The target is a response regulatory domain-containing protein from Elusimicrobiota.

Target sequence: MKKRILIVEDEASIIDLLTLVLTREGYEVFSCQTGRDAIATIKKVHPHLVILDVMLPGLDGASIVKIMSEDETLSSIPVIITSALVESEKLFSTHPQVKAFCSKPFVLTDFVAKAKQALGD

Starting nanobody, numbered sequentially along the chain: EVQLQASGGGLVQAGGSLRLSCAASGRTFDISVMAWFRQAPGKEREFVTAILWSSDYTSYTDSVKGRFTISRDNAKNTVYLEMNSLKPEDTAVYYCATVIRDRDDNTILRGPGLYWGQGTQVTVSS

A model of the two together, with the target as the first chain:
């Protein structure tokens, strides 16, 4: 049974780029383009990893991580944060659920390695 | 539906060069990323490089950085892979790939998987 990855990202080209490399690694990939829908989507998909952009329409990535950490059914799901703003890493440095921070633009091989590590692969 | 046609492979001596092409036809309007993968005998298909259709973003696996260059010609719906300083370990079947998203649903999408072209053989002799 393939491990499931959810990408929460509003830019379609980024979703497609990450989908391309993660699907080749054998993961089942899902995506959501708004922060507003993120929590409901996580509950429906039951992902093993969430890739979460900080700047989203509706509900931002920091708020989404906070909500996940406060819900016992979601608090064990590892999160990788993506951001164009390197400074935003400090917002997540103490969150145990956040396993990695990936700055944009991505080095795709590093991103894939971090995703595998977060999934225990 | 999109079709991808890879071409330009061949036999070359170590240190030589080749240029691969991948032409897309059919539903090309939705293409946002193109990538090259390769599969050496007895190995799994591995990522080589990718390019975004609408920006200057490219990414390369470490073993080809500085030797391979991906480029695109949007008017021809084509990507190219310029391979220089070829080594025997570059011997593989090279595949181009893309992802096509369903544009009818912008909330939760099950990824449609990769669309693969036919491969083109690159053989580098010592």
């Amino acid at each position: 049974m393939k491990k499931r990855i959810l990408i929460v990202e509003d830019e379609a080209s980024i979703i497609d780029l990450l989908t391309l490399v993660l699907t080749r690694e054998g993961y089942e990939v899902f995506s959501c383009q708004t922060g507003r829908d993120a929590i409901a989507t996580i509950k429906k998909v039951h992902p093993h990893l969430v890739i979460l952009d900080v700047m989203l329409p509706g509900l931002d990535g920091a708020s989404i991580v906070k909500i996940m950490s406060e819900d016992e059914t979601l608090s064990s799901i590892p999160v990788i944060i993506t951001s164009a703003l390197v400074e935003s890493e400090k917002l997540f440095s103490t969150h145990p659920q956040v396993k990695a921070f990936c700055s944009k633009p991505f080095v795709l091989t590093d991103f894939v390695a971090k995703a595998k590590q977060a999934l225990g692969d | 539906e999109v079709q991808l046609q890879a071409s330009g492979g061949g036999l070359v001596q170590a240190g030589g060069s080749l240029r691969l092409s991948c032409a897309a036809s059919g539903r090309t309007f939705d293409i946002s990323v193109m990538a090259w993968f390769r599969q050496a005998p007895g190995k799994e298909r591995e990522f080589v490089t990718a390019i975004l259709w609408s920006s200057d973003y490219t990414s390369y696996t470490d073993s080809v950085k500085g030797r391979f260059t991906i480029s695109r010609d949007n008017a021809k719906n084509t990507v190219y892979l310029e391979m220089n300083s070829l080594k025997p370990e570059d011997t593989a079947v090279y595949y181009c790939a893309t992802v096509i998203r369903d544009r009818d649903d912008n909330t939760i999408l099950r990824g449609p998987g990769l669309y693969w072209g036919q491969g083109t053989q690159v053989t580098v002799s010592s």

All structures and binding changes described here are computed predictions, not measurements.

We begin with Y57G, which ranks far lower than the starting sequence. In CDR2, the binder's Tyr57 lies against target Leu17, Pro105 and Phe106 and hydrogen-bonds to the Phe106 backbone. Glycine has no side chain to do either job, and nearby binder Ser59 also loses its hydrogen bond to the target's Leu108 backbone.

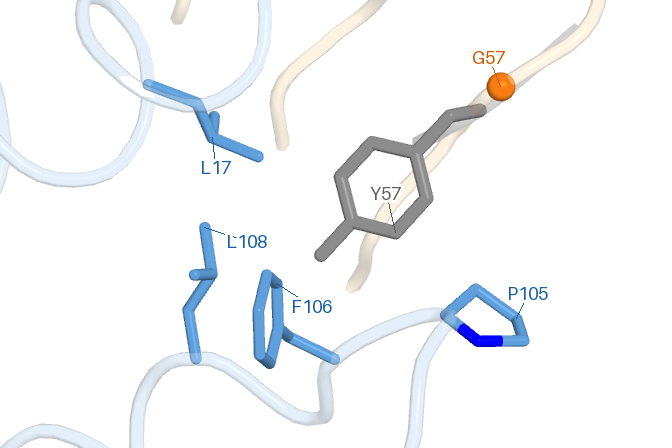
Y57G beside target Leu17, Pro105, Phe106 and Leu108, with the old side chain gray, the new one orange and target residues blue. Dashes in these pictures mark polar contacts in a single prediction; a bond that most other predictions lack is treated as absent in the text.

The double mutant V99I/T107V, in CDR3, is computed to be favorable. Binder Val99 touches target Thr19 and Leu20, while the longer isoleucine meets Asp16 and Thr19. Binder Thr107 only grazes the target, whereas valine settles against Asp37. Both substitutions add nonpolar surface, but we cannot credit either alone. Together they give us a new parent sequence.

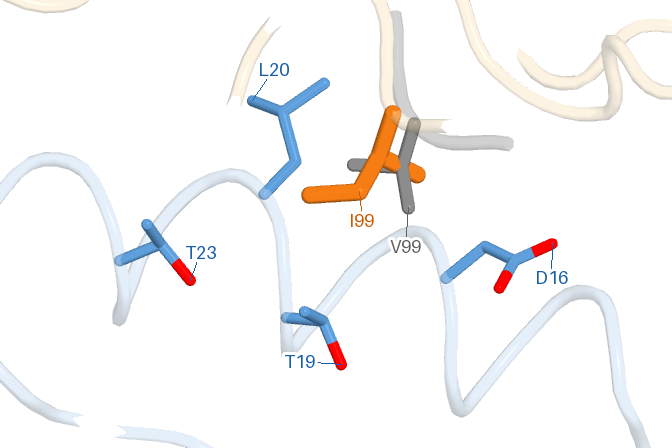
V99I with target Asp16, Thr19, Leu20 and Thr23.

Next comes V33F, and it ranks far lower. The binder's Val33, in CDR1, nestles against Asp16, Leu17 and Leu20 on a target helix. With phenylalanine there is no reliable prediction of how the proteins meet, perhaps because the ring is too large for this space.

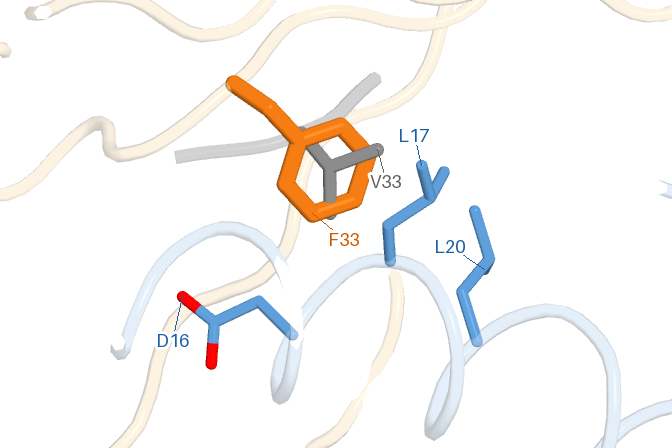
V33F with target Asp16, Leu17 and Leu20.

V33T/S59Q is computed to be strongly unfavorable. Threonine is about valine's size but polar, and of the three target contacts it keeps only Leu20. Binder Gln59 still touches target Leu108, as serine does, and hydrogen-bonds to the Phe106 backbone, while binder Tyr57 loses that same bond and its contact with Pro105. Glutamine may be displacing the tyrosine, though either substitution could be responsible for the drop.

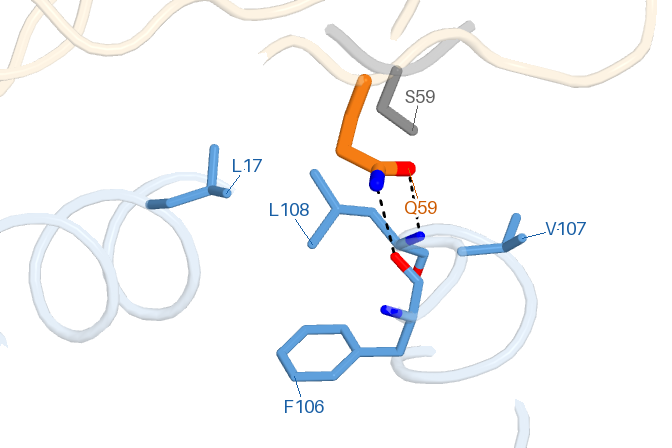
S59Q with target Leu17, Phe106, Val107 and Leu108.

With R110S, in CDR3, the ranking is essentially unchanged. Arginine and serine both just brush target Val29 and Phe30, so the long, charged side chain seems to contribute little here. We keep the parent sequence.

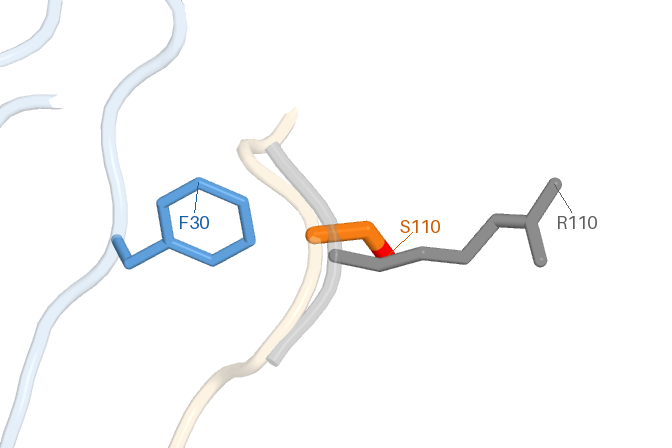
R110S with target Phe30.

The mutant A35S/I99H ranks lower. Binder Ala35, in CDR1, rests on target Leu20, whereas serine only skims Thr23. His99 gives up isoleucine's contact with target Asp16, keeps Thr19 and hydrogen-bonds to Thr23. The whole binder shifts: its framework Phe37 leaves target Leu20 and Arg24 for Thr23, and its Arg45 loses a backbone hydrogen bond to Arg24. The new polar contact apparently cannot make up for the disturbed packing.

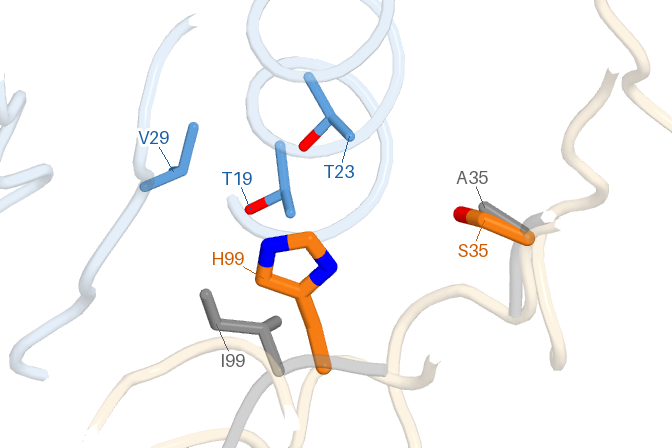
A35S/I99H with target Thr19, Thr23 and Val29, the old binder laid onto the new pose.

I108L, in CDR3, makes no appreciable difference to the ranking. In the parent sequence, binder residue 108 forms a backbone-to-backbone hydrogen bond with Ser31, on a target strand. Leucine preserves that bond and adds nothing, so isoleucine stays.

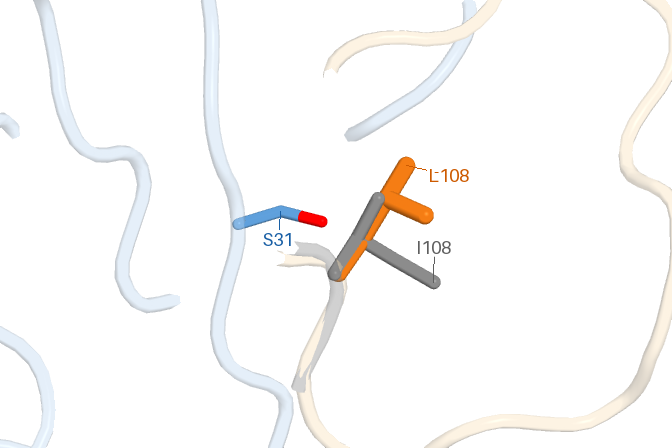
I108L with target Ser31.

At the same position, I108T is computed to be favorable. Threonine keeps the backbone pairing and adds a second hydrogen bond to target Ser31, using a hydroxyl that isoleucine and leucine both lack. That plausibly explains the gain, even though binder Arg101 stops packing against target Asp16. Thr108 joins the parent sequence.

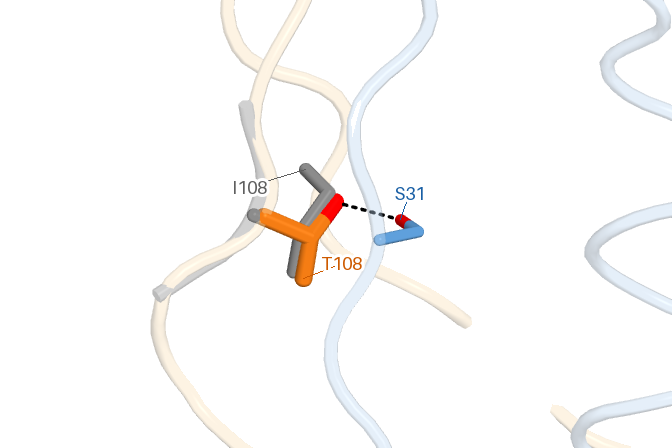
I108T with target Ser31.

Now we return to V33F on this background, and again it ranks far lower. Valine's fit against target Asp16, Leu17 and Leu20 gives way to a complex that cannot be placed with confidence, consistent with there being little spare room.

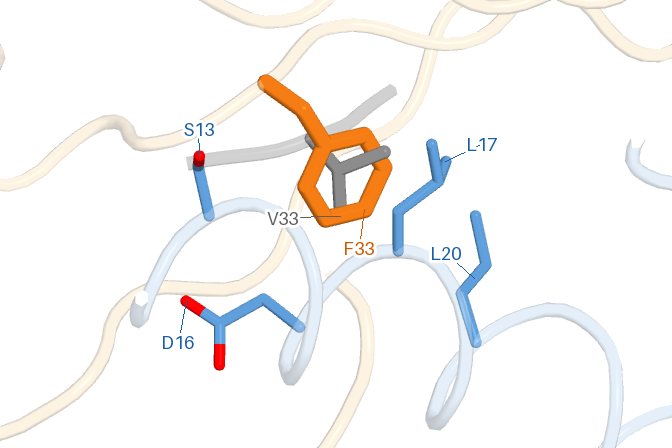
V33F with target Ser13, Asp16, Leu17 and Leu20.

R103L/L109Y, both in CDR3, is computed to be unfavorable. Leucine cannot make binder Arg103's salt bridge to target Asp16, although binder Arg110 picks one up. Tyr109 lies on target Phe30, where leucine lay on Lys44. Elsewhere in the loop, Asn106 loses its backbone pairing with target Gln33 and its contact with Thr34, and Arg101 comes off target Ile15. The loop seems to be less well seated, through either substitution or both.

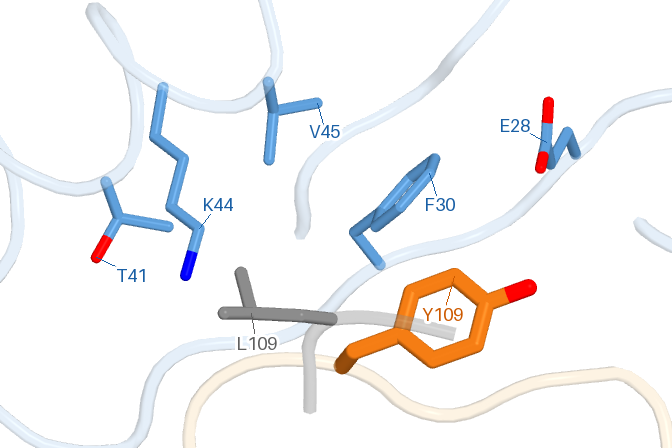
L109Y with target Glu28, Phe30, Thr41, Lys44 and Val45.

T108I/L114D ranks far below the parent sequence. Restoring isoleucine removes the extra hydrogen bond to target Ser31. Binder Leu114, late in CDR3, covers target Leu20, Thr23 and Arg24, while aspartate hardly reaches the first two. Binder Val33 also loses Leu20, and binder Arg45 ends up near the like-charged target Arg24.

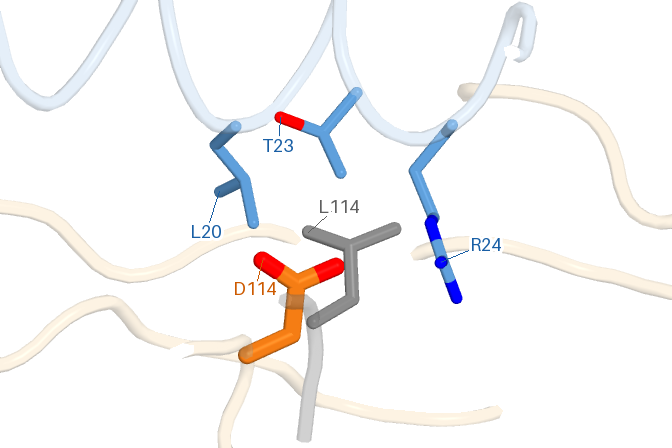
L114D with target Leu20, Thr23 and Arg24.

L114D alone is also computed to be strongly unfavorable, so this substitution is enough for a large loss. You might expect aspartate to pair with target Arg24, but it only grazes Thr23. Binder Ala35 comes off Leu20, and binder Arg45 again approaches the positive charge of Arg24, losing its backbone hydrogen bond. This patch appears to need a nonpolar cover.

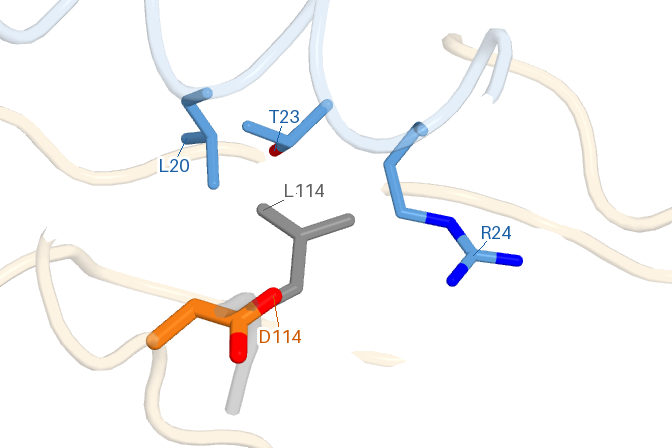
L114D as a single substitution, with target Leu20, Thr23 and Arg24.

Next door, G113N leaves the ranking about where it was. Neither glycine nor asparagine makes lasting contact with the target. A salt bridge appears between the binder's framework Glu44 and target Arg24, but without evident benefit, and we keep glycine.

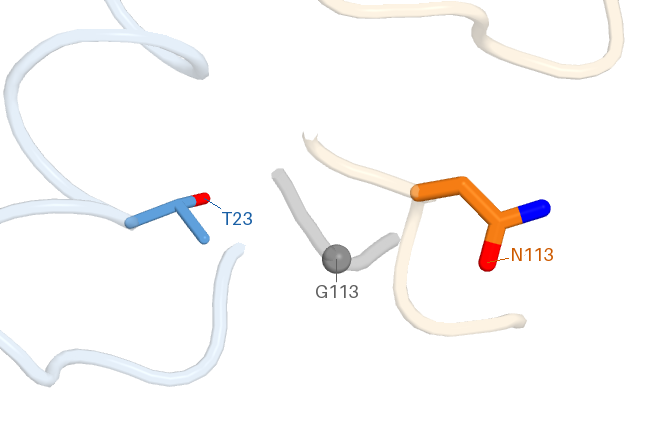
G113N with target Thr23.

For Y57N/P112V, the ranking falls. Binder residue 112 touches target Thr19 as either proline or valine. Asn57, however, loses tyrosine's packing on target Leu17 and Pro105 and its hydrogen bond to the Phe106 backbone. The result with glycine makes position 57 the likelier cause, although this pair does not isolate it.

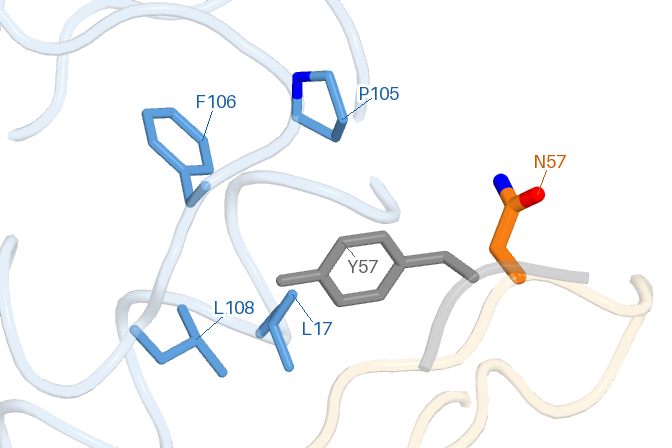
Y57N with target Leu17, Pro105, Phe106 and Leu108.

G111P, in CDR3, ranks higher and is carried forward. Glycine makes only glancing contact with the target strand from Glu28 to Phe30, whereas the proline ring sits against Glu28 and Phe30. Proline also restricts the backbone, which may help hold the loop in its bound shape.

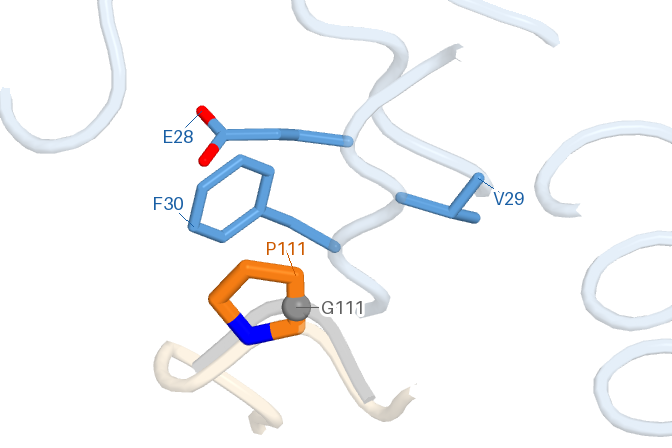
G111P with target Glu28, Val29 and Phe30.

That gives us the best design of the series, V99I/T107V/I108T/G111P. It ranks far higher than the start, and its interface is predicted with confidence.

Final sequence: EVQLQASGGGLVQAGGSLRLSCAASGRTFDISVMAWFRQAPGKEREFVTAILWSSDYTSYTDSVKGRFTISRDNAKNTVYLEMNSLKPEDTAVYYCATIIRDRDDNVTLRPPGLYWGQGTQVTVSS

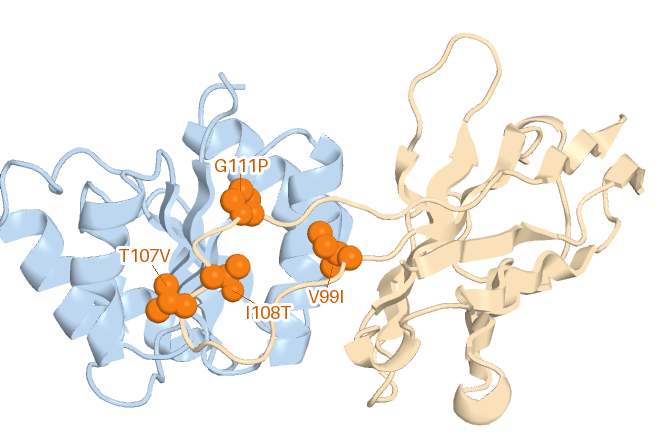
The whole final complex, with the target pale blue, the binder pale orange and the side chains that differ from the start as orange spheres.

So what does this target want? The predictions favor a close-fitting, nonpolar cover over its helix around Leu17 and Leu20, extending to the neighboring Thr23 and Arg24. The binder supplies this with compact Val33 and Ala35, aliphatic Leu52, Ile99 and Leu114, and framework aromatics Phe37, Phe47 and Trp116. At the edge, binder Ser32 and Arg101 meet target Asp16 with a hydrogen bond and a salt bridge. Against the target loop at Pro105 and Phe106, the predictions favor tyrosine at binder position 57, which both packs and hydrogen-bonds, with the small Ser59 beside it.

Along the target stretch from Glu28 to Gln33, they favor CDR3 backbone pairing, a hydroxyl at binder position 108 and proline at 111, with nonpolar Val107 reaching target Cys32 and Asp37. Binder positions 110 and 113 tolerate the substitutions tried. The predictions argue against a bulky ring at binder position 33, loss of the tyrosine at 57 and a negative charge at 114. Less certainly, since those substitutions came in pairs, they also discourage polar side chains at binder positions 33, 35 and 99, and disturbing Arg103 and Leu109.